The target is a DNA-binding NtrC family response regulator from an unclassified Rhodanobacter, possibly a single domain of it.

Target sequence: MANLAILIVEDQPDVRDSIERMVEQWPHVDVHSAEGFLSAAISINAMQRLDLLLSDLYFPDEMNGIDIADLAVRTHAEVAIVLFSADRQADIEGMREDYEFMQKPFNQEQLTVHVDNAFSKLRTSAEWLLGLSARDDFSLH

Starting nanobody, numbered sequentially along the chain: EVQLVESGGGLVQAGESLRLSCAASGSITYILEAGWYRQPPGKQREGVAAIDNNGNIAYAESVKGRFAISKANAKNTVYLQMNSLRPEDTAVYYCKVVWLRFEYWGQGTQVTVSS

This is the structural model for those sequences.
Amino acid sequence: MANLAILIVEDQPDVRDSIERMVEQWPHVDVHSAEGFLSAAISINAMQRLDLLLSDLYFPDEMNGIDIADLAVRTHAEVAIVLFSADRQADIEGMREDYEFMQKPFNQEQLTVHVDNAFSKLRTSAEWLLGLSARDDFSLH
Amino acid sequence: EVQLVESGGGLVQAGESLRLSCAASGSITYILEAGWYRQPPGKQREGVAAIDNNGNIAYAESVKGRFAISKANAKNTVYLQMNSLRPEDTAVYYCKVVWLRFEYWGQGTQVTVSS
Repeated sequence: MANLAILIVEDQPDVRDSIERMVEQWPHVDVHSAEGFLSAAISINAMQRLDLLLSDLYFPDEMNGIDIADLAVRTHAEVAIVLFSADRQADIEGMREDYEFMQKPFNQEQLTVHVDNAFSKLRTSAEWLLGLSARDDFSLH
Repeated sequence: EVQLVESGGGLVQAGESLRLSCAASGSITYILEAGWYRQPPGKQREGVAAIDNNGNIAYAESVKGRFAISKANAKNTVYLQMNSLRPEDTAVYYCKVVWLRFEYWGQGTQVTVSS
């Protein structure tokens, strides 16, 4: 029903455009872009809702995609995080378990799988899936 | 575009078994999280069984021990094995798949259990 609000953070224009084209193939998306920490922070604070952050892990200014992700989760209650880099995941310090990592390069299918994994980290149990109907039933008396 | 199609419903006698299938197609390429729900005549839809992204499974108390949820990712399909069926299990059964953040629902399949 509501569109998926996405923020892509990538300083290289060609890479940013490529990711935009990949996510624009999904149904019901609102895509936003930023090129570094400052512009990402402005977007994160201005958006009424952010559902998915796709961010490069490293930037030329030594700003860190983890810092952007931390800001996003502090600002938006249910934002899914995917961080990407050419580095191997094992070589990255400070990565939180709830942040999904995706190694460059990636294609449309790999992006979709990692994004789905990031969303699944926001859902914590089969009981949560099952229990949503019981809460709605209470409100329909 | 995404479609979920339930099948396997029908009319059976109390004590018999049925197996429901829910096949996903379109943009969904694999299933991580899914569930089965049912709407008895004149009642609200209720959860029956669910499987989460870690493979943990939950059941409603009324079906525990009789129903089993499973999935086959090679076939992009979720199943509900229903054993020892009772007349109170009569309902339209729906599958739900969660993909990206969206919930997708099937059209429903009727299960009728006569005494």

Nothing here is measured in a laboratory: every structure and outcome is a computed prediction.

## Candidate 1: L32→N + R101→D

The nanobody's L32 lies in CDR1 and R101 in CDR3. Neither has reliable contacts, since the starting design has no confident placement on the target.

The candidate ranks better and becomes the parent. N32 hydrogen-bonds to the target's D116 and N117, while D101 rests against F119 and forms salt bridges with R123 and R135. An acid plausibly suits two arginines that would repel a third, though either substitution could account for the gain.

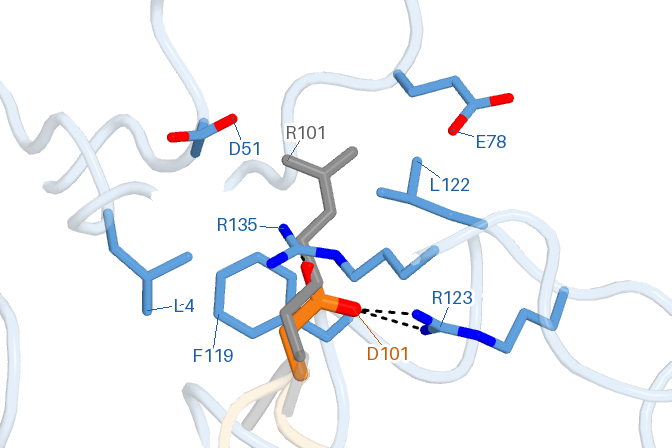
R101→D near target F119, R123 and R135, with the old side chain gray, the new one orange and target residues blue. Only one of the repeated predictions is pictured each time, with dashes for its possible hydrogen bonds; the discussion ignores those that don't recur across predictions.

## Candidate 2: N56→V

N56, in CDR2, only grazes the target's A126. The ranking stays level, and the parent is retained. Valine grazes the same residue, and the binder's Y30 gains packing and a hydrogen bond with target D116. Position 56 seems too peripheral for its polarity to matter.

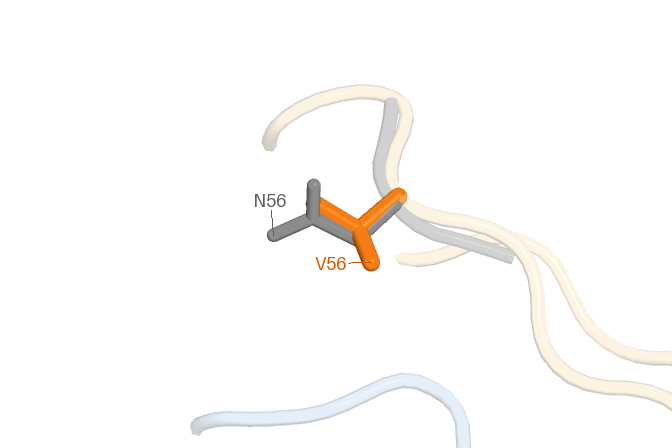
N56→V, with no target residue near enough to draw.

## Candidate 3: W99→Y

W99, in CDR3, lies against the target's T112. With tyrosine the design ranks worse, so tryptophan stays. Y99 keeps that contact, and the binder's Y30 again engages target D116. The contacts do not explain the decline, although the polar hydroxyl may be poorly suited here.

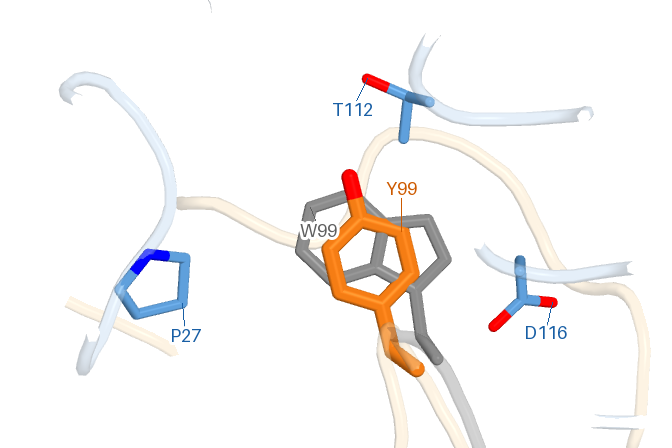
W99→Y beside target P27, T112 and D116.

## Candidate 4: D52→N + D101→S

D52, in CDR2, touches the target's A126 and hydrogen-bonds to its backbone. D101 contacts F119 and pairs with R123 and R135.

This candidate ranks worse and is set aside. No dependable binding mode remains. Both substitutions remove a negative charge, and serine cannot form salt bridges, but the two effects cannot be separated.

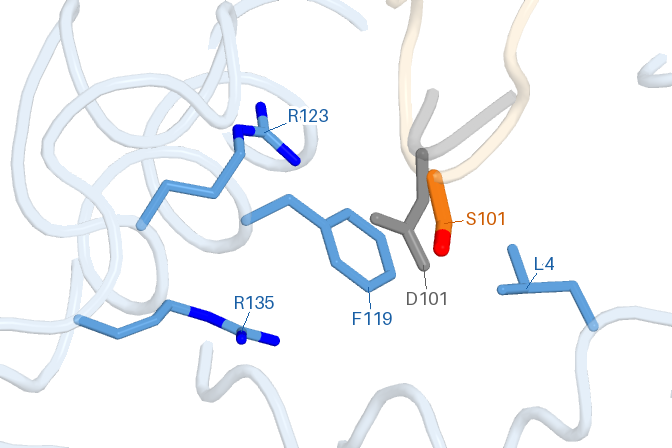
D101→S near target L4, F119, R123 and R135.

## Candidate 5: D52→Y + K96→R

D52 holds the backbone of target A126, whereas K96, in CDR3, only brushes L129 and G131. The pair ranks worse, leaving the parent in place. The model again cannot position the nanobody confidently. A bulky ring may be unable to reproduce aspartate's short backbone bond, though R96 could also contribute.

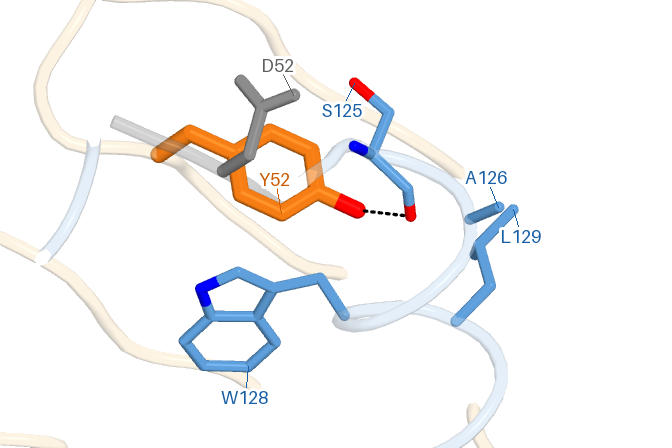
D52→Y near target S125, A126, W128 and L129.

## Candidate 6: D52→F + Y104→D

Here the substitution at D52, the partner of target A126, accompanies one at Y104, a CDR3 residue that skims P27. The result ranks far worse and is discarded. Its placement is uncertain too. Phenylalanine has no side-chain group for the backbone bond, and three setbacks now share the loss of D52, although each includes a second substitution.

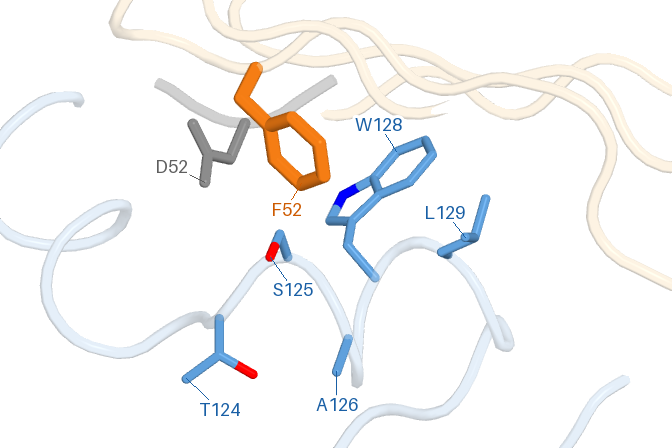
D52→F beside the target stretch from T124 to L129.

## Candidate 7: Y30→H + E33→D

Both positions are in CDR1. Y30 has no consistent target contact in the parent, while E33 hydrogen-bonds to the target's S120 and lies against S120 and L129.

Together they rank far better, giving a new parent. H30 meets target V113, and D33 bonds to both S120 and T124 while resting on T124. The binder's A50 gains contact with A126 and its D101 with R123, while its N53 eases off S120. The shorter acid may fit the two hydroxyl-bearing residues more closely, but its effect is not isolated.

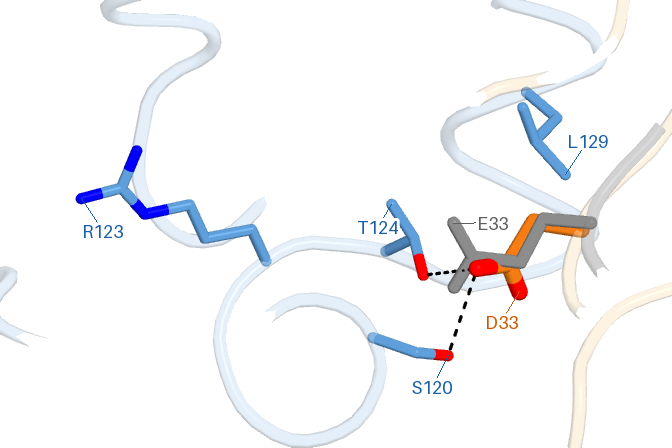
E33→D among target S120, R123, T124 and L129.

## Candidate 8: L100→I

L100, in CDR3, nestles against the target's W26, T112, V115 and D116, and its backbone hydrogen-bonds to D116. The isomer ranks worse, and leucine is kept.

I100 exchanges T112 for F119 and adds a backbone bond to R123. The binder's D33 leaves T124 for L129 and a salt bridge with R123, and its D52 loses packing on A126. Branching nearer the backbone probably alters the fit enough to disturb the other loops, so shape appears to matter as well as hydrophobicity.

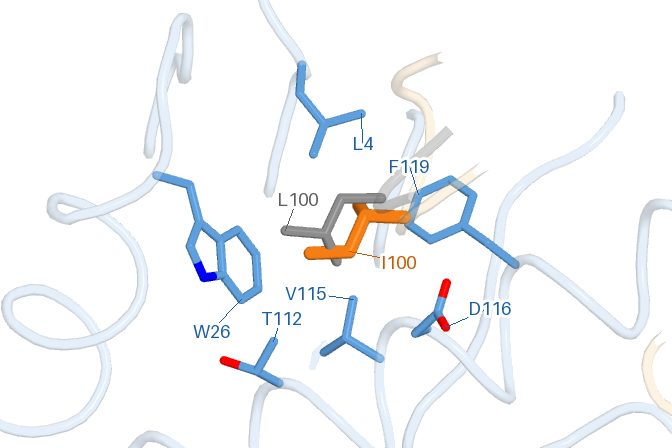
L100→I among target W26, T112, V115, D116 and F119.

## Candidate 9: D101→T + F102→Y

In this parent D101 lies against target F119 and R123, forming a salt bridge with the latter. Its CDR3 neighbor F102 contacts M1, L4 and H28.

The combination ranks far worse and is dropped. T101 touches L4 and F119 without a salt bridge, and Y102 moves to P27, bonding to its backbone. The binder's W99 loses P27, and its D33 again turns from T124 to R123. The new bonds apparently cannot offset the lost charge pair, the lost phenylalanine packing, or both.

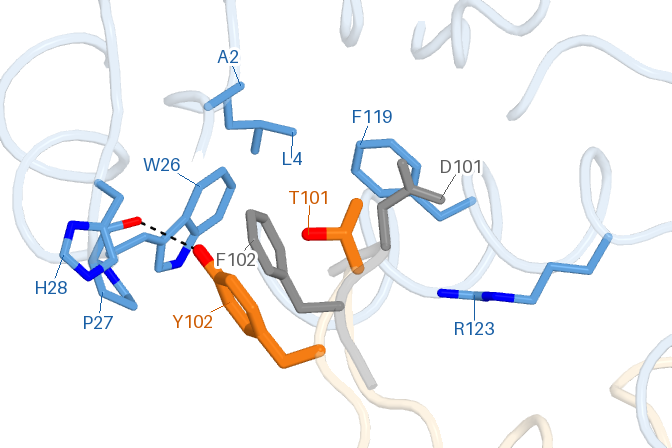
D101→T + F102→Y near target L4, P27, H28, F119 and R123.

## Candidate 10: H30→A + Y59→L

H30 rests on the target's V113, and Y59, in CDR2, has only glancing contact with L130. Little changes in the ranking, and the parent stands. A30 has no steady partner, while L59 remains marginal. The V113 contact therefore looks dispensable, which hints that candidate 7 owes its gain to D33 or to the removal of Y30.

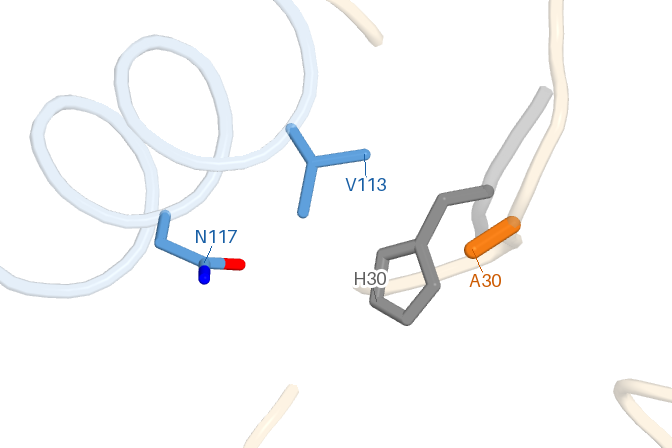
H30→A near target V113 and N117.

## Candidate 11: N32→S + I51→M

N32 bonds to both D116 and N117 of the target, while I51, in CDR2, lightly touches A126 and L129. The candidate ranks far worse and is not carried forward.

S32 keeps only the D116 bond, and M51 just reaches L129. The binder's D33 swaps T124 for R123 and L129, and its A58 loses L130. Serine is probably too short to span two partners as the amide does, though methionine may share responsibility.

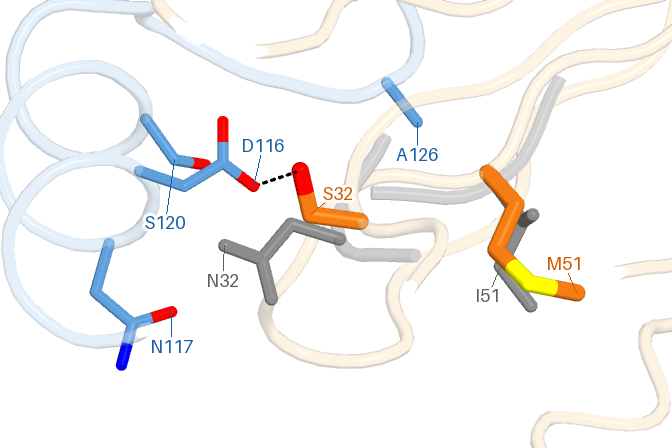
N32→S + I51→M near target D116, N117, S120 and A126.

## Candidate 12: L100→A + Y104→M

L100 covers the target patch of W26, T112, V115 and D116, while Y104 sits at the fringe by P27. This pair ranks far worse, so the parent is unchanged. No confident complex emerges. Alanine would leave much of the patch uncovered, a likely cause given the sensitivity to isoleucine, although M104 is not tested alone.

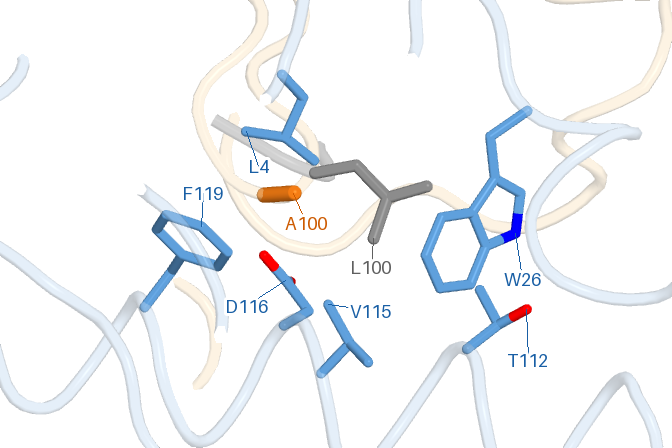
L100→A facing target W26, T112, V115 and D116.

## Candidate 13: N53→I

N53, in CDR2, makes only slight contact with the target's N117 and S120. Isoleucine ranks better, and this candidate takes over as the parent.

I53 packs against N117, S120 and K121, and the binder's D101 gains contact with L4. Although these three helix residues are polar, their carbon atoms, especially along the lysine chain, offer a surface that a hydrophobic side chain can plausibly cover better than a small amide.

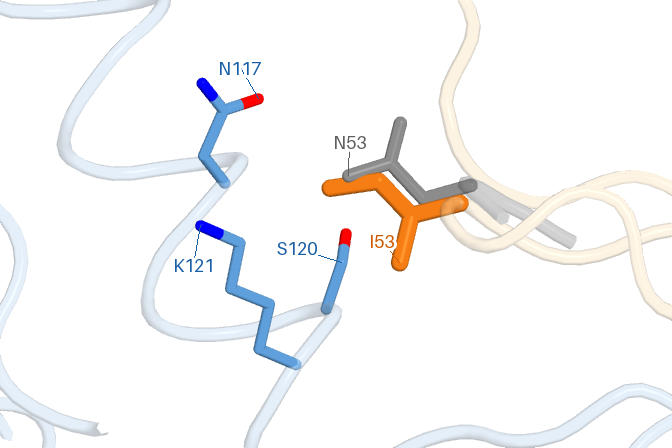
N53→I against target N117, S120 and K121.

## Candidate 14: I57→V + W99→F

I57, in CDR2, is at the edge of target A126, and W99 now lies against P27 and T112. The design ranks about the same, and neither substitution is adopted. V57 stays marginal, while F99 contacts T112 and D116. Tryptophan's double ring seems unnecessary, and the contrast with tyrosine, tried on an earlier parent, is consistent with an unwelcome hydroxyl.

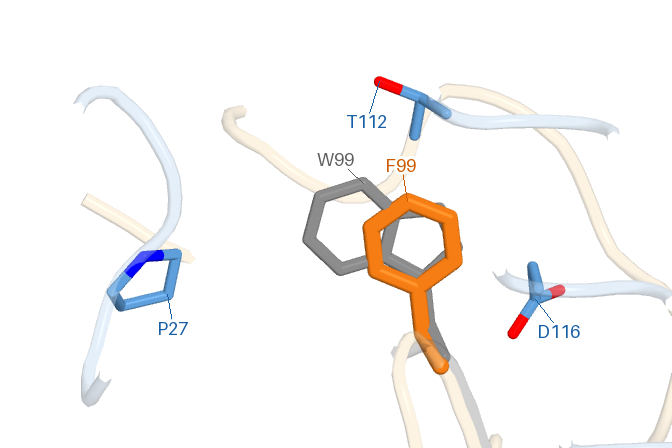
W99→F beside target P27, T112 and D116.

## Candidate 15: N32→G

N32 hydrogen-bonds to target D116 and N117 and also rests on S120. Without its side chain the design ranks far worse, and asparagine is retained.

G32 scarcely reaches D116. The binder's A50 loses A126, and its D52 loses both S125 and the backbone bond to A126. This single substitution suggests that N32 anchors CDR1 and helps seat CDR2, with glycine's flexibility perhaps adding to the loss.

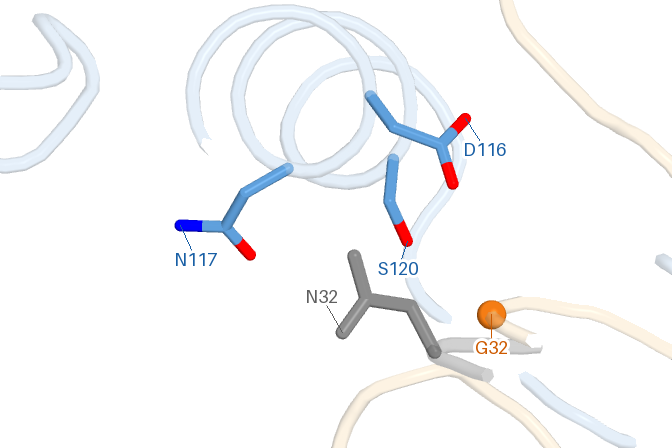
N32→G opposite target D116, N117 and S120.

## Candidate 16: D52→T + I53→D

D52 lies against target S125 and A126 and bonds to the A126 backbone, while I53 covers N117, S120 and K121. Replacing both ranks far worse, and the parent is kept. The nanobody has no reliable placement. Moving the acid one position along probably sacrifices both the backbone bond and the hydrophobic cover, despite the nearby lysine.

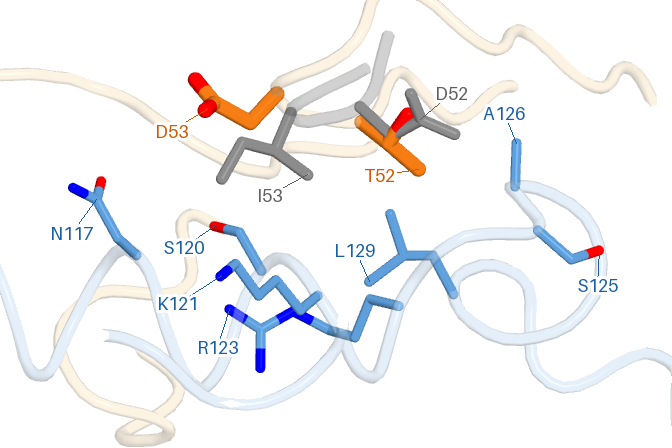
D52→T + I53→D near target N117, S120, K121, S125 and A126.

## Candidate 17: I51→L

I51 makes only faint contact with target A126 and L129. The ranking is essentially unchanged, as is the parent. Leucine skims the same two residues. Swapping these isomers seems harmless at the margin, unlike at the closely packed position 100.

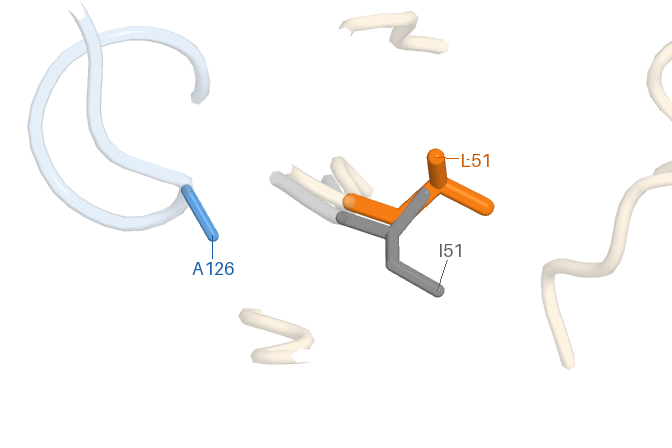
I51→L near target A126.

## Candidate 18: D33→Y + V98→N

D33 bonds to the target's S120 and T124 and rests on T124. V98, in CDR3, lightly brushes D116, T124 and L129. The candidate ranks on a par with the parent and does not replace it.

The nanobody shifts on the target. Y33 lies against R123, T124 and W128 and bonds to the T124 backbone, while N98 only grazes D116. The binder's framework residues W36 and Y37 gain hydrogen bonds to W128, but Y37 loses its bond to L129 and A50 loses A126 and L129. The new contacts appear to balance the old.

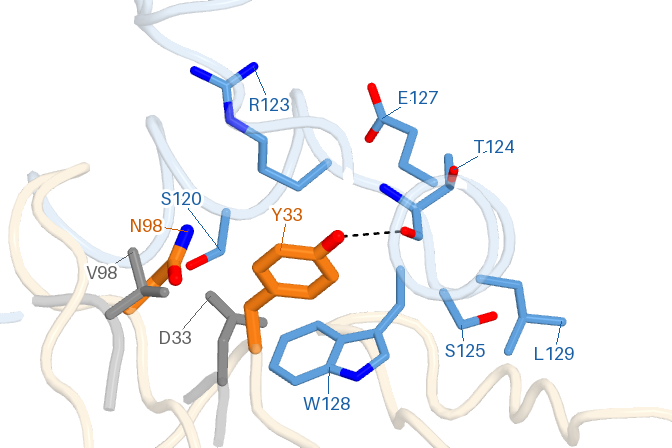
D33→Y + V98→N near target S120, R123, T124, W128 and L129.

## What the target asks of a binder

The best design is candidate 13, carrying Y30→H + L32→N + E33→D + N53→I + R101→D. It ranks far better than the start and has a confident predicted interface.

Final sequence: EVQLVESGGGLVQAGESLRLSCAASGSITHINDAGWYRQPPGKQREGVAAIDINGNIAYAESVKGRFAISKANAKNTVYLQMNSLRPEDTAVYYCKVVWLDFEYWGQGTQVTVSS

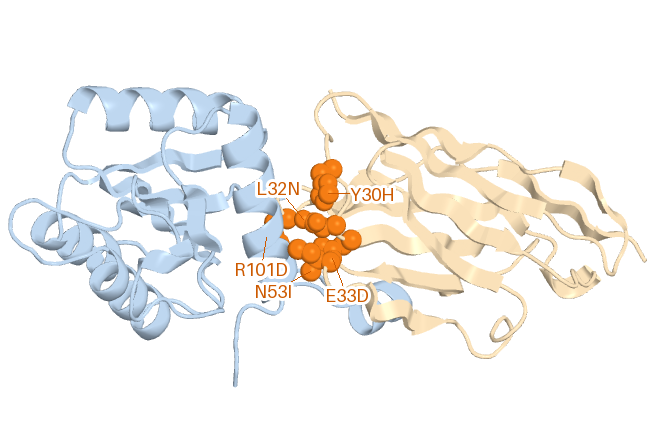
The final complex, with the target pale blue, the binder pale orange and side chains that differ from the start as orange spheres.

Along the target's helical surface, the predictions favor an amide at binder position 32 bridging D116 and N117, leucine at 100 on the W26 and V115 patch, and a hydrophobic side chain at 53 over N117, S120 and K121. Single substitutions support all three.

Paired substitutions suggest keeping aspartate at 52 for the A126 backbone, an acid at 101 for R123 and R135, and phenylalanine at 102 against M1, L4 and H28. Aspartate at 33 suits S120 and T124, though tyrosine with N98 offers a comparable arrangement. Position 99 accepts tryptophan or phenylalanine. The binder's Y37, A50, A58 and W105 complete the modelled interface over target residues from A126 to L132, but are never varied.

Conservative substitutions at binder positions 51 and 57, and those tried at 56 and 59, make little difference, as does trimming H30. The predictions argue against shrinking N32, reshaping L100, placing tyrosine at 99 or giving up either acid at 52 and 101.